Antibody Swaps Against a Four-Helix Bundle Protein

The target was a four-helix bundle protein from Phycisphaerales: MGRLKAEFIDRVENFSHRVMDVAETLESQHRSWRIIDQMIGAGSSVGANVCESDEALSRKDFAKGLGIALKELGEARYWLRFVVRRRWLPSRRLDLLQKEAIEIKRILGAMVTRTNRNSKAVR

The starting binder was an antibody Fv, with a heavy chain (HC) and a light chain (LC): VH: QVQLLQGGAGLLKPSETLSLTCAVYGGFFEVNHFSWIRQPPGKGLEWIGEISRGGSAIYNPSLESRISISVDTSKNQVFLRVRFVTAADTAVYFCSGLLYSPKDYYGVMIWGQGTMVTVSS VL: DIVMTQSPLSLPVTPGEPASISCRSSQSLYTAFLGNLLVWYLQKPGQAPHLLIYLASKRFSGVPGRFSGSGSGTDFTLKISRVEVEDVGVYYCMQDLTDLLTFGQGTKLEIK

Modelled complex:
Amino acid sequence: MGRLKAEFIDRVENFSHRVMDVAETLESQHRSWRIIDQMIGAGSSVGANVCESDEALSRKDFAKGLGIALKELGEARYWLRFVVRRRWLPSRRLDLLQKEAIEIKRILGAMVTRTNRNSKAVR
Amino acid sequence: QVQLLQGGAGLLKPSETLSLTCAVYGGFFEVNHFSWIRQPPGKGLEWIGEISRGGSAIYNPSLESRISISVDTSKNQVFLRVRFVTAADTAVYFCSGLLYSPKDYYGVMIWGQGTMVTVSS
Amino acid sequence: DIVMTQSPLSLPVTPGEPASISCRSSQSLYTAFLGNLLVWYLQKPGQAPHLLIYLASKRFSGVPGRFSGSGSGTDFTLKISRVEVEDVGVYYCMQDLTDLLTFGQGTKLEIK
């Protein structure tokens, strides 16, 4: 068993795939491949780092992995906001994905805080 | 259950400002986007514009110079103003909101009952 | 602007018989993210439009099973397998792909 609930891992993986679906939509609209590539990288890395952290051998490595996922999520959120401000896709079409990104951010942040607090208590 | 209830009825003279209110009941914060749509008598539907709950608005370019849409989160209300009305602005005006289905990552439009606005000739 | 074209514009039907309404868009409505961004509404006399079908083929909650949507890209169809008297009204397709939402002209379904 890993450090994370399977249901949460599935949620984050689904988020990463939904960002990939946005990137594919932008590709079919012939948008900038450089921006699409950055979006793919950030979006896929959220899921990848959460999955990697589930297998962490220490609390320190767990928190570090989640921290990386939070940074990648921040970048993915930036690119989703970029797409909306460019009006490449309507704000109403990305609203739910942006909301999910915020919820995942809050959950990951709470896990990092809890993990760091527990590390202090041991010390 | 989210419901949109429209206030007011309108008989206006040319050049006046149309002001409409849409009150949201049963979950204002579940709706992130609001729209206004109008329908002239016996005719089809024309989208006027939309606003996010955060206040970012986008308008139909044909009307943009004359319209404003705003939201007041403290009152759970959405507003439409149309300046310098003419007889061509006579229509039923609908507000709508996006009620999302999380399974599909898609917001569906729910509609208010409509407000008839008549601009005298 | 995406132009939405419905046919027929008038559709007299005998109760119990099927009905079919076509909607064509001037651009593809397909996205990888959400599928086909096409919506069907029914506006009954004296009422606001209400949702029948979203994402081209998904029935909204409470919509009778006799309603079905199909199509992809630029060509879409709403079917009513057996028309009932309460189905009278004007049917609109709407594209939901762009900021500027656009509607078809409407199809008036009447009992003959």
């Amino acid at each position: 068993m890993g450090r994370l609930k399977a249901e949460f891992i599935d949620r984050v993986e689904n988020f990463s795939h939904r960002v990939m679906d946005v990137a594919e939509t932008l590709e079919s609209q012939h948008r900038s491949w450089r921006i699409i590539d950055q979006m793919i990288g950030a979006g896929s890395s959220v899921g990848a780092n959460v999955c990697e952290s589930d297998e962490a051998l220490s609390r320190k490595d767990f928190a570090k992995g989640l921290g990386i996922a939070l940074k990648e999520l921040g970048e993915a959120r930036y690119w989703l906001r970029f797409v909306v401000r460019r009006r490449w896709l309507p704000s109403r079409r990305l609203d739910l994905l942006q909301k999910e990104a915020i919820e995942i951010k809050r959950i990951l942040g709470a896990m990092v805080t809890r993990t760091n607090r527990n590390s202090k208590a041991v010390r | 259950q989210v419901q949109l209830l429209q206030g007011g009825a309108g008989l206006l003279k040319p050049s006046e400002t149309l002001s409409l209110t849409c009150a949201v009941y049963g979950g204002f914060f579940e709706v992130n986007h609001f729209s206004w749509i109008r329908q002239p008598p016996g005719k089809g539907l024309e989208w006027i514009g939309e606003i996010s709950r955060g206040g970012s608005a986008i308008y139909n370019p044909s009307l943009e110079s004359r319209i404003s849409i705003s939201v007041d989160t403290s009152k759970n209300q959405v507003f439409l103003r149309v300046r310098f009305v003419t007889a061509a602005d006579t229509a039923v005006y609908f507000c709508s909101g996006l009620l999302y289905s999380p399974k599909d990552y898609y917001g569906v439009m729910i509609w208010g009952q409509g407000t008839m606005v008549t601009v005298s000739s | 602007d995406i132009v939405m074209t419905q046919s027929p514009l008038s559709l007299p039907v005998t109760p119990g018989e099927p009905a079919s309404i076509s909607c064509r868009s001037s651009q593809s409505l397909y996205t990888a993210f959400l599928g086909n961004l096409l919506v069907w509404y029914l506006q009954k006399p004296g009422q606001a439009p209400h949702l029948l079908i979203y994402l081209a083929s998904k029935r909204f909650s409470g919509v009778p099973g006799r309603f079905s949507g199909s199509g992809s890209g630029t060509d879409f169809t709403l079917k009513i397998s057996r028309v009932e008297v309460e189905d009278v009204g004007v049917y609109y397709c709407m594209q939901d792909l762009t900021d500027l939402l656009t509607f078809g002209q409407g199809t008036k379904l009447e009992i003959k």

Binder residues are marked HC or LC, and numbering runs sequentially along each chain instead of following an antibody scheme. All structures and outcomes here were computed, not measured.

The site joined a helical stretch of the target, Arg18 to Thr25, with a loop and helix running from Arg87 to Lys99. It offered positive charge at Arg87, Arg92 and Arg93, polar groups at Thr25, Ser91 and Asp95, and nonpolar surface at Val22, Leu94, Leu96 and Leu97. Each step made one or more swaps in the best design so far, called the template.

Step 1. Against the target, the LC T31I form was predicted to perform on a par with the template. In the first light-chain binding loop, CDR-L1, LC Thr31 rested against target Thr25, and isoleucine did the same. Both side chains branch at the beta carbon, and trading the hydroxyl for more hydrocarbon apparently mattered little. The swap was not kept.

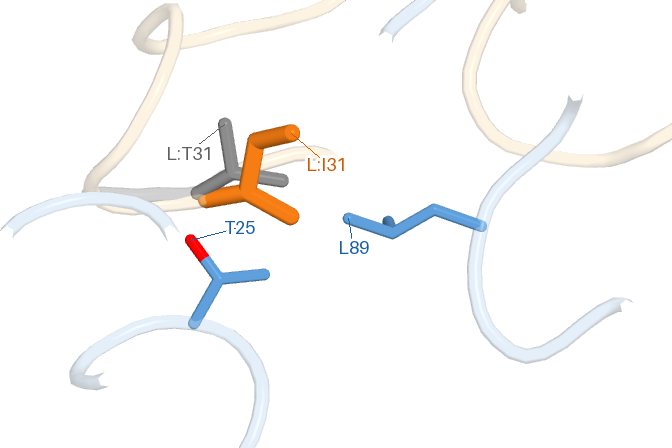
LC T31I is shown near target Thr25 and Leu89, with the old side chain gray, the new one orange and target residues blue. These views use one predicted model apiece and draw its polar contacts as dashes; the discussion ignores those that don't recur across predictions.

Step 2. With the template as the baseline, LC L101H lowered predicted affinity. LC Leu101, in CDR-L3, lay against target Arg92, whereas histidine only grazed it. A new backbone hydrogen bond from LC Asp96 to target Arg93 did not compensate. An aliphatic side chain probably fitted alongside the arginine better than a flat, polar ring, and the leucine stayed.

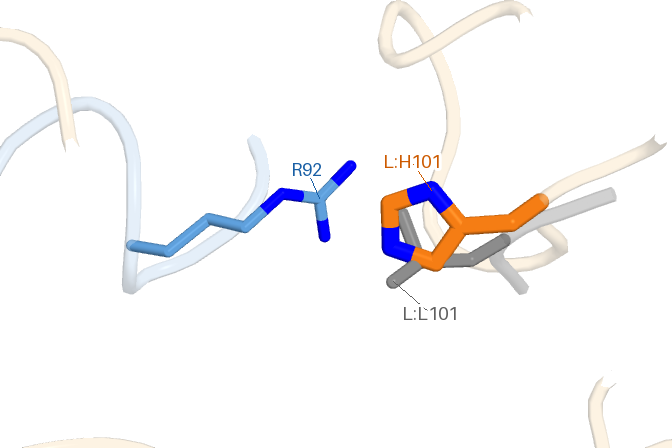
LC L101H is shown beside target Arg92.

Step 3. Once HC H33Y was in the sequence, modelled affinity was higher. HC His33, in CDR-H1, sat against target Ser91, Arg92 and Asp95. Tyrosine preserved those contacts and added a hydrogen bond to Ser91. The likely advantage was a ring that still covered this surface while carrying a polar group farther out. This design became the template.

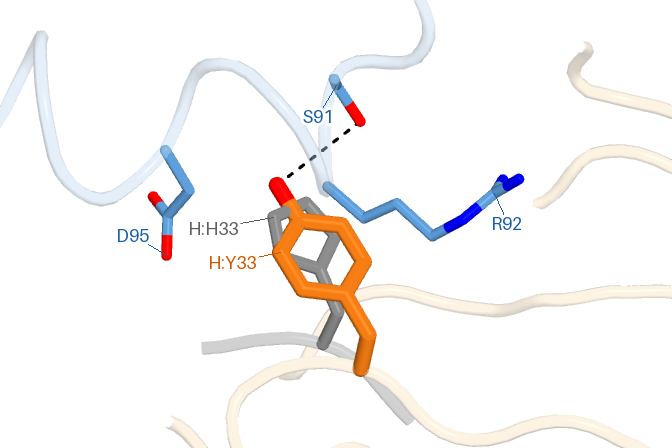
HC H33Y is shown with target Ser91, Arg92 and Asp95.

Step 4. The LC D99E/L101I form performed about as well as the template in the predictions. In CDR-L3, LC Glu99 retained the aspartate's salt bridge to target Arg87 and its contact with Pro90, while LC Ile101 met target Arg92 as leucine had. Conserving charge and nonpolar character seemed sufficient, although HC Tyr100 lost a hydrogen bond to target Asp95. Neither swap was carried forward.

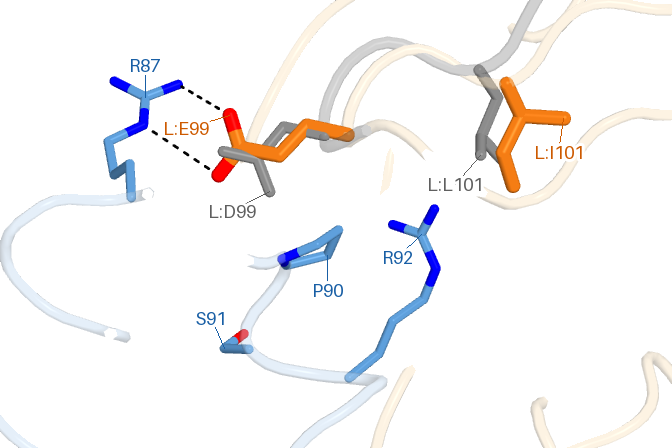
LC D99E/L101I is shown with target Arg87, Pro90, Ser91 and Arg92.

Step 5. Relative to the template, HC G107K with LC T31K sharply lowered predicted affinity. HC Gly107, in CDR-H3, had brushed target Arg93, and LC Thr31 had leaned on target Thr25. The variant could not be placed reliably on the target, so its contacts were unknown. Added positive charge near an arginine-rich site may have been repelled, or a long side chain may not have fitted where glycine had been. Neither lysine was tested alone, and both were dropped.

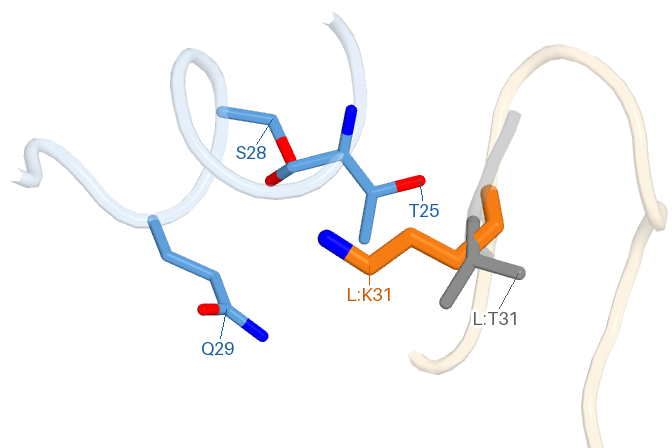
LC T31K is shown laid onto the template's pose, near target Thr25, Ser28 and Gln29.

Step 6. With HC Y33Q and LC D96R/L97Q in place, expected affinity was far lower. In the template, HC Tyr33 had covered target Ser91, Arg92 and Asp95. In CDR-L3, LC Asp96 had formed salt bridges with target Arg92 and Arg93, and LC Leu97 had just reached target Pro90. No dependable complex emerged for the variant. Turning an acid into an arginine opposite those arginines was a plausible cause, though the lost ring could also have contributed. The template stood.

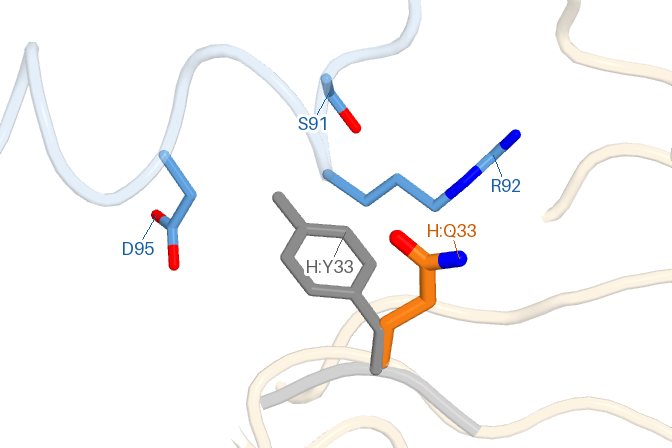
HC Y33Q is shown laid onto the template's pose, with target Ser91, Arg92 and Asp95.

Step 7. The form carrying HC I58T and LC T31S/L37S was predicted to outperform the template. HC Ile58, in CDR-H2, had only skimmed target Arg87, and LC Leu37, in CDR-L1, had scarcely met target Arg93. Their replacements each formed a hydrogen bond to the neighbouring arginine, while LC Ser31 stayed against target Thr25. Backbone hydrogen bonds also appeared from LC Leu34 to target Arg93 and from LC Asp96 to target Arg92. In exchange, LC Asp96 lost its salt bridge to Arg92, and HC Tyr105 lost contact with target Arg18 and Leu97. Small hydroxyl side chains, which can accept hydrogen bonds from arginine, probably suited these spots better than hydrocarbon, but no single swap could be credited. All three entered the template.

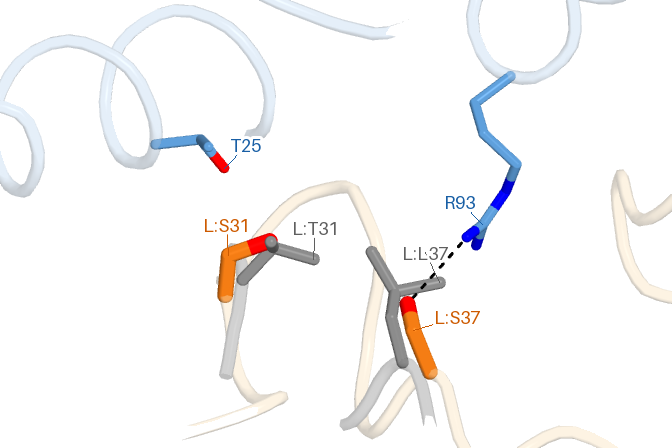
LC T31S/L37S is shown with target Thr25 and Arg93.

Step 8. Taking the new template as the baseline, HC E50V with LC A32S/F33L greatly reduced computed affinity. HC Glu50, in CDR-H2, had formed a salt bridge with target Arg92. In CDR-L1, LC Ala32 had touched target Asp21 and Glu24, and LC Phe33 had nestled among target Arg18, Asp21, Val22, Arg93, Leu94 and Leu97. The variant's placement was too uncertain to interpret. Removing both a charge partner and a broad ring may have cost too much, though their shares could not be separated. The swaps were discarded.

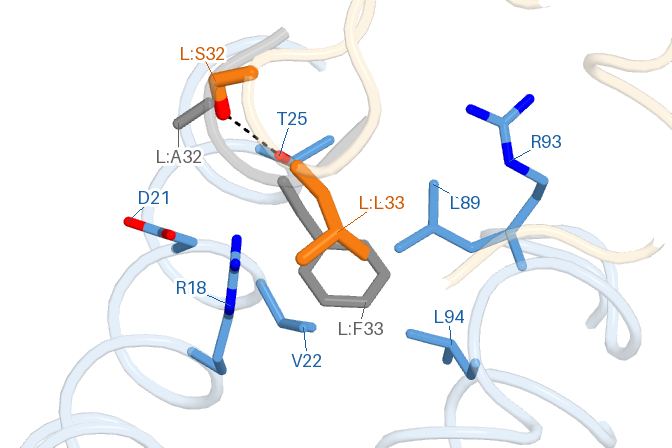
LC A32S/F33L is shown with target residues including Arg18, Asp21, Val22 and Thr25.

Step 9. Once HC Y33N and LC F33L were introduced, predicted affinity was much lower. HC Asn33 touched only target Arg92, giving up Ser91 and Asp95. LC Leu33 kept the backbone hydrogen bonds to target Arg18 and Thr25 and still met Asp21 and Val22, but no longer reached Arg93, Leu94 or Leu97. Hydrogen bonds from HC Thr58 to target Arg87, and from LC Leu34 and LC Ser37 to target Arg93, also disappeared. Both smaller side chains seemed unable to span what the rings had covered, and neither was kept.

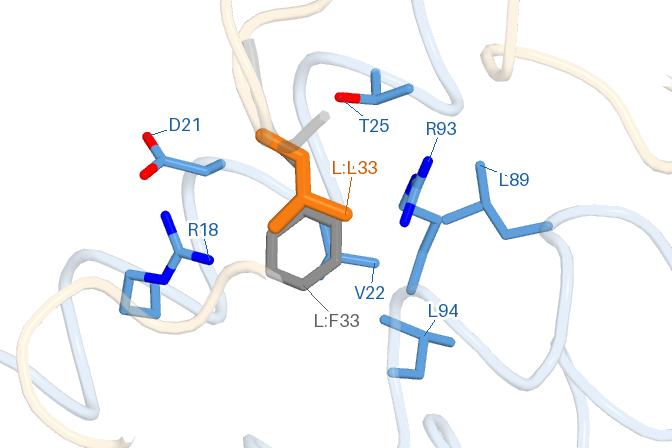
LC F33L is shown with target residues including Asp21, Val22, Arg93 and Leu94.

Step 10. Against the target, the LC T98L form was modelled as roughly equal to the template. This CDR-L3 position bonded to target Arg92 through its backbone, which leucine did just as threonine had. That probably explained why the side chain mattered little. LC Asp99 gained a backbone hydrogen bond to the same arginine without evident benefit, and the threonine remained.

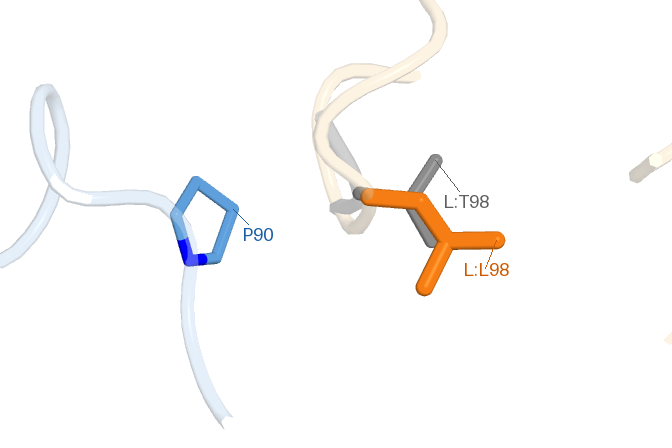
LC T98L is shown near target Pro90.

Step 11. Compared with the template, LC F33Y/S37L lowered predicted affinity by a wide margin. LC Tyr33 held most of the phenylalanine's contacts and added a hydrogen bond to the backbone of target Arg93. LC Leu37, however, lost the serine's hydrogen bond to that residue. Hydrogen bonds from LC Leu34, HC Thr58 and HC Tyr100 to target Arg93, Arg87 and Asp95, respectively, went too. HC Tyr105 regained contact with target Arg18 and LC Asp96 its salt bridge to target Arg92, but the losses apparently weighed more. The pair was rejected.

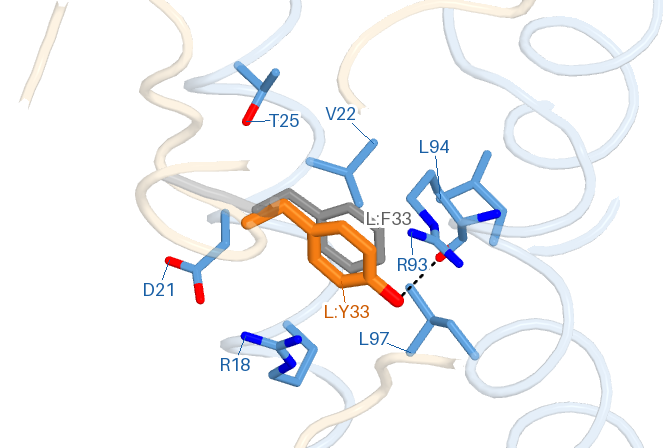
LC F33Y is shown with target Arg18, Asp21, Val22, Thr25, Arg93, Leu94 and Leu97.

Step 12. With HC S101L and LC F33Y in the sequence, computed affinity was higher. LC Tyr33 again lay among target Arg18, Asp21, Val22, Leu94 and Leu97 and bonded to the backbone of Arg93, though its own backbone bond to Arg18 was lost. In CDR-H3, HC Ser101 had grazed target Leu96, and leucine found no lasting contact, while HC Tyr100 lost a hydrogen bond to the backbone of target Arg92. The new tyrosine hydroxyl was a plausible source of the gain, but an indirect effect of HC Leu101 could not be excluded. The result also cast suspicion on LC S37L in step 11. Both new swaps joined the template.

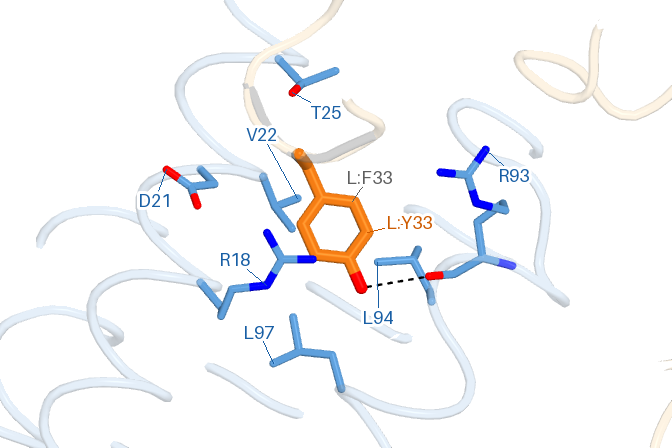
LC F33Y is shown among target residues including Val22, Arg93, Leu94 and Leu97.

Step 13. The LC L34F form was predicted to perform worse than the template. LC Leu34, in CDR-L1, rested on target Leu89 and Arg93 and made a backbone hydrogen bond to the latter. Phenylalanine kept all of this and also reached target Pro90, so the contacts did not explain the decline. The leucine was retained.

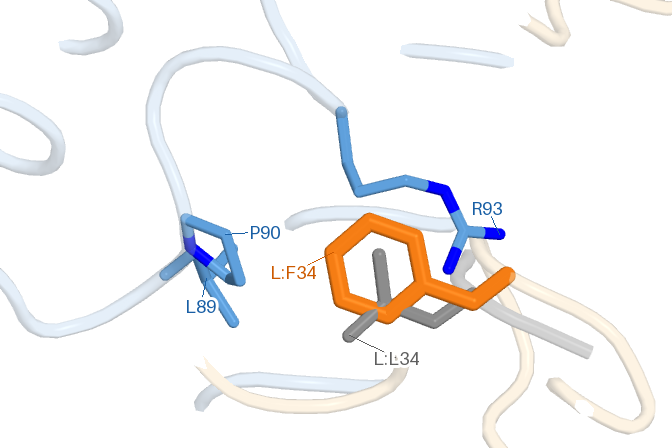
LC L34F is shown with target Leu89, Pro90 and Arg93.

Step 14. With the template as the baseline, HC Y33W with LC Y33D/L97D lowered expected affinity. HC Trp33 covered the same target residues as tyrosine but lacked the hydrogen bond to Ser91. LC Asp33 and LC Asp97, the latter replacing a leucine that had hardly engaged the target, each formed a salt bridge with target Arg93. Yet LC Asp33 gave up target Leu94 and Leu97, LC Leu34 lost target Leu89 and its backbone bond to Arg93, and HC Tyr106 no longer lay against that arginine. The added charge pairs, even with new hydrogen bonds nearby, apparently could not repay these losses. The swaps were not adopted.

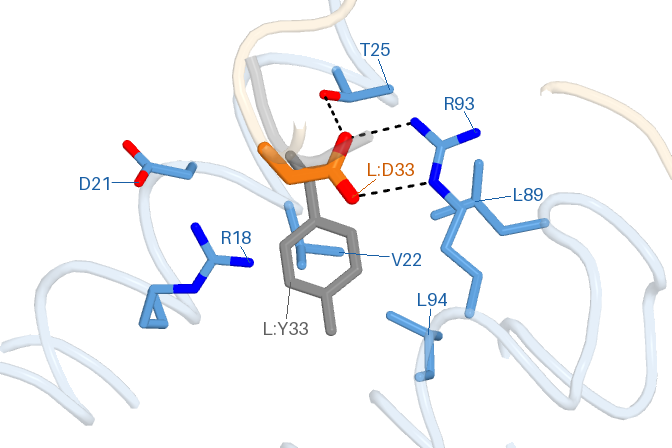
LC Y33D is shown with target residues including Arg18, Thr25, Arg93 and Leu94.

The best design was the template from step 12, carrying HC H33Y/I58T/S101L and LC T31S/F33Y/L37S. It was predicted to bind far better than the starting Fv, and its interface was modelled with confidence.

Its sequence was: VH: QVQLLQGGAGLLKPSETLSLTCAVYGGFFEVNYFSWIRQPPGKGLEWIGEISRGGSATYNPSLESRISISVDTSKNQVFLRVRFVTAADTAVYFCSGLLYLPKDYYGVMIWGQGTMVTVSS VL: DIVMTQSPLSLPVTPGEPASISCRSSQSLYSAYLGNSLVWYLQKPGQAPHLLIYLASKRFSGVPGRFSGSGSGTDFTLKISRVEVEDVGVYYCMQDLTDLLTFGQGTKLEIK

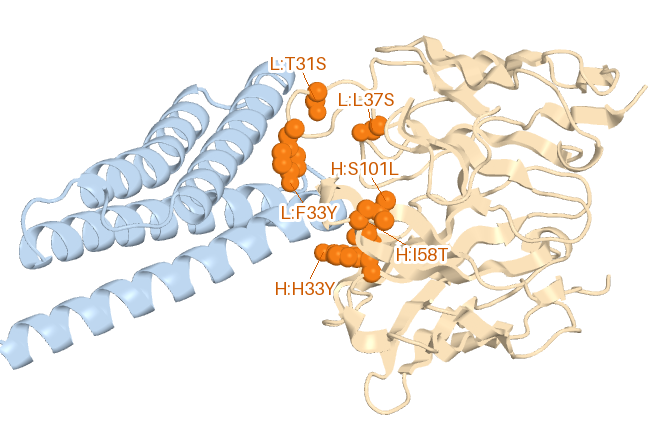
The whole final complex is shown with the target pale blue, the binder pale orange and the side chains that differ from the start as orange spheres.

Overall, the predictions favored aromatic rings with hydrogen-bonding tips: HC Tyr33 over target Ser91, Arg92 and Asp95, and LC Tyr33 spanning target Val22, Leu94 and Leu97. Around the target's arginines, the favored design combined acids with small hydroxyl side chains. HC Glu50 faced Arg92, LC Asp96 and LC Ser37 faced Arg93, and LC Asp99 and HC Thr58 faced Arg87. Leucine was preferred to the rings tried at LC 34 and LC 101, while LC 31 and LC 98 tolerated the uncharged replacements tested. The predictions argued against adding positive charge, removing the acids, shrinking either aromatic residue at position 33, or returning LC 37 to leucine. Those warnings came from combined swaps, so they applied more firmly to the overall chemistry than to any one position.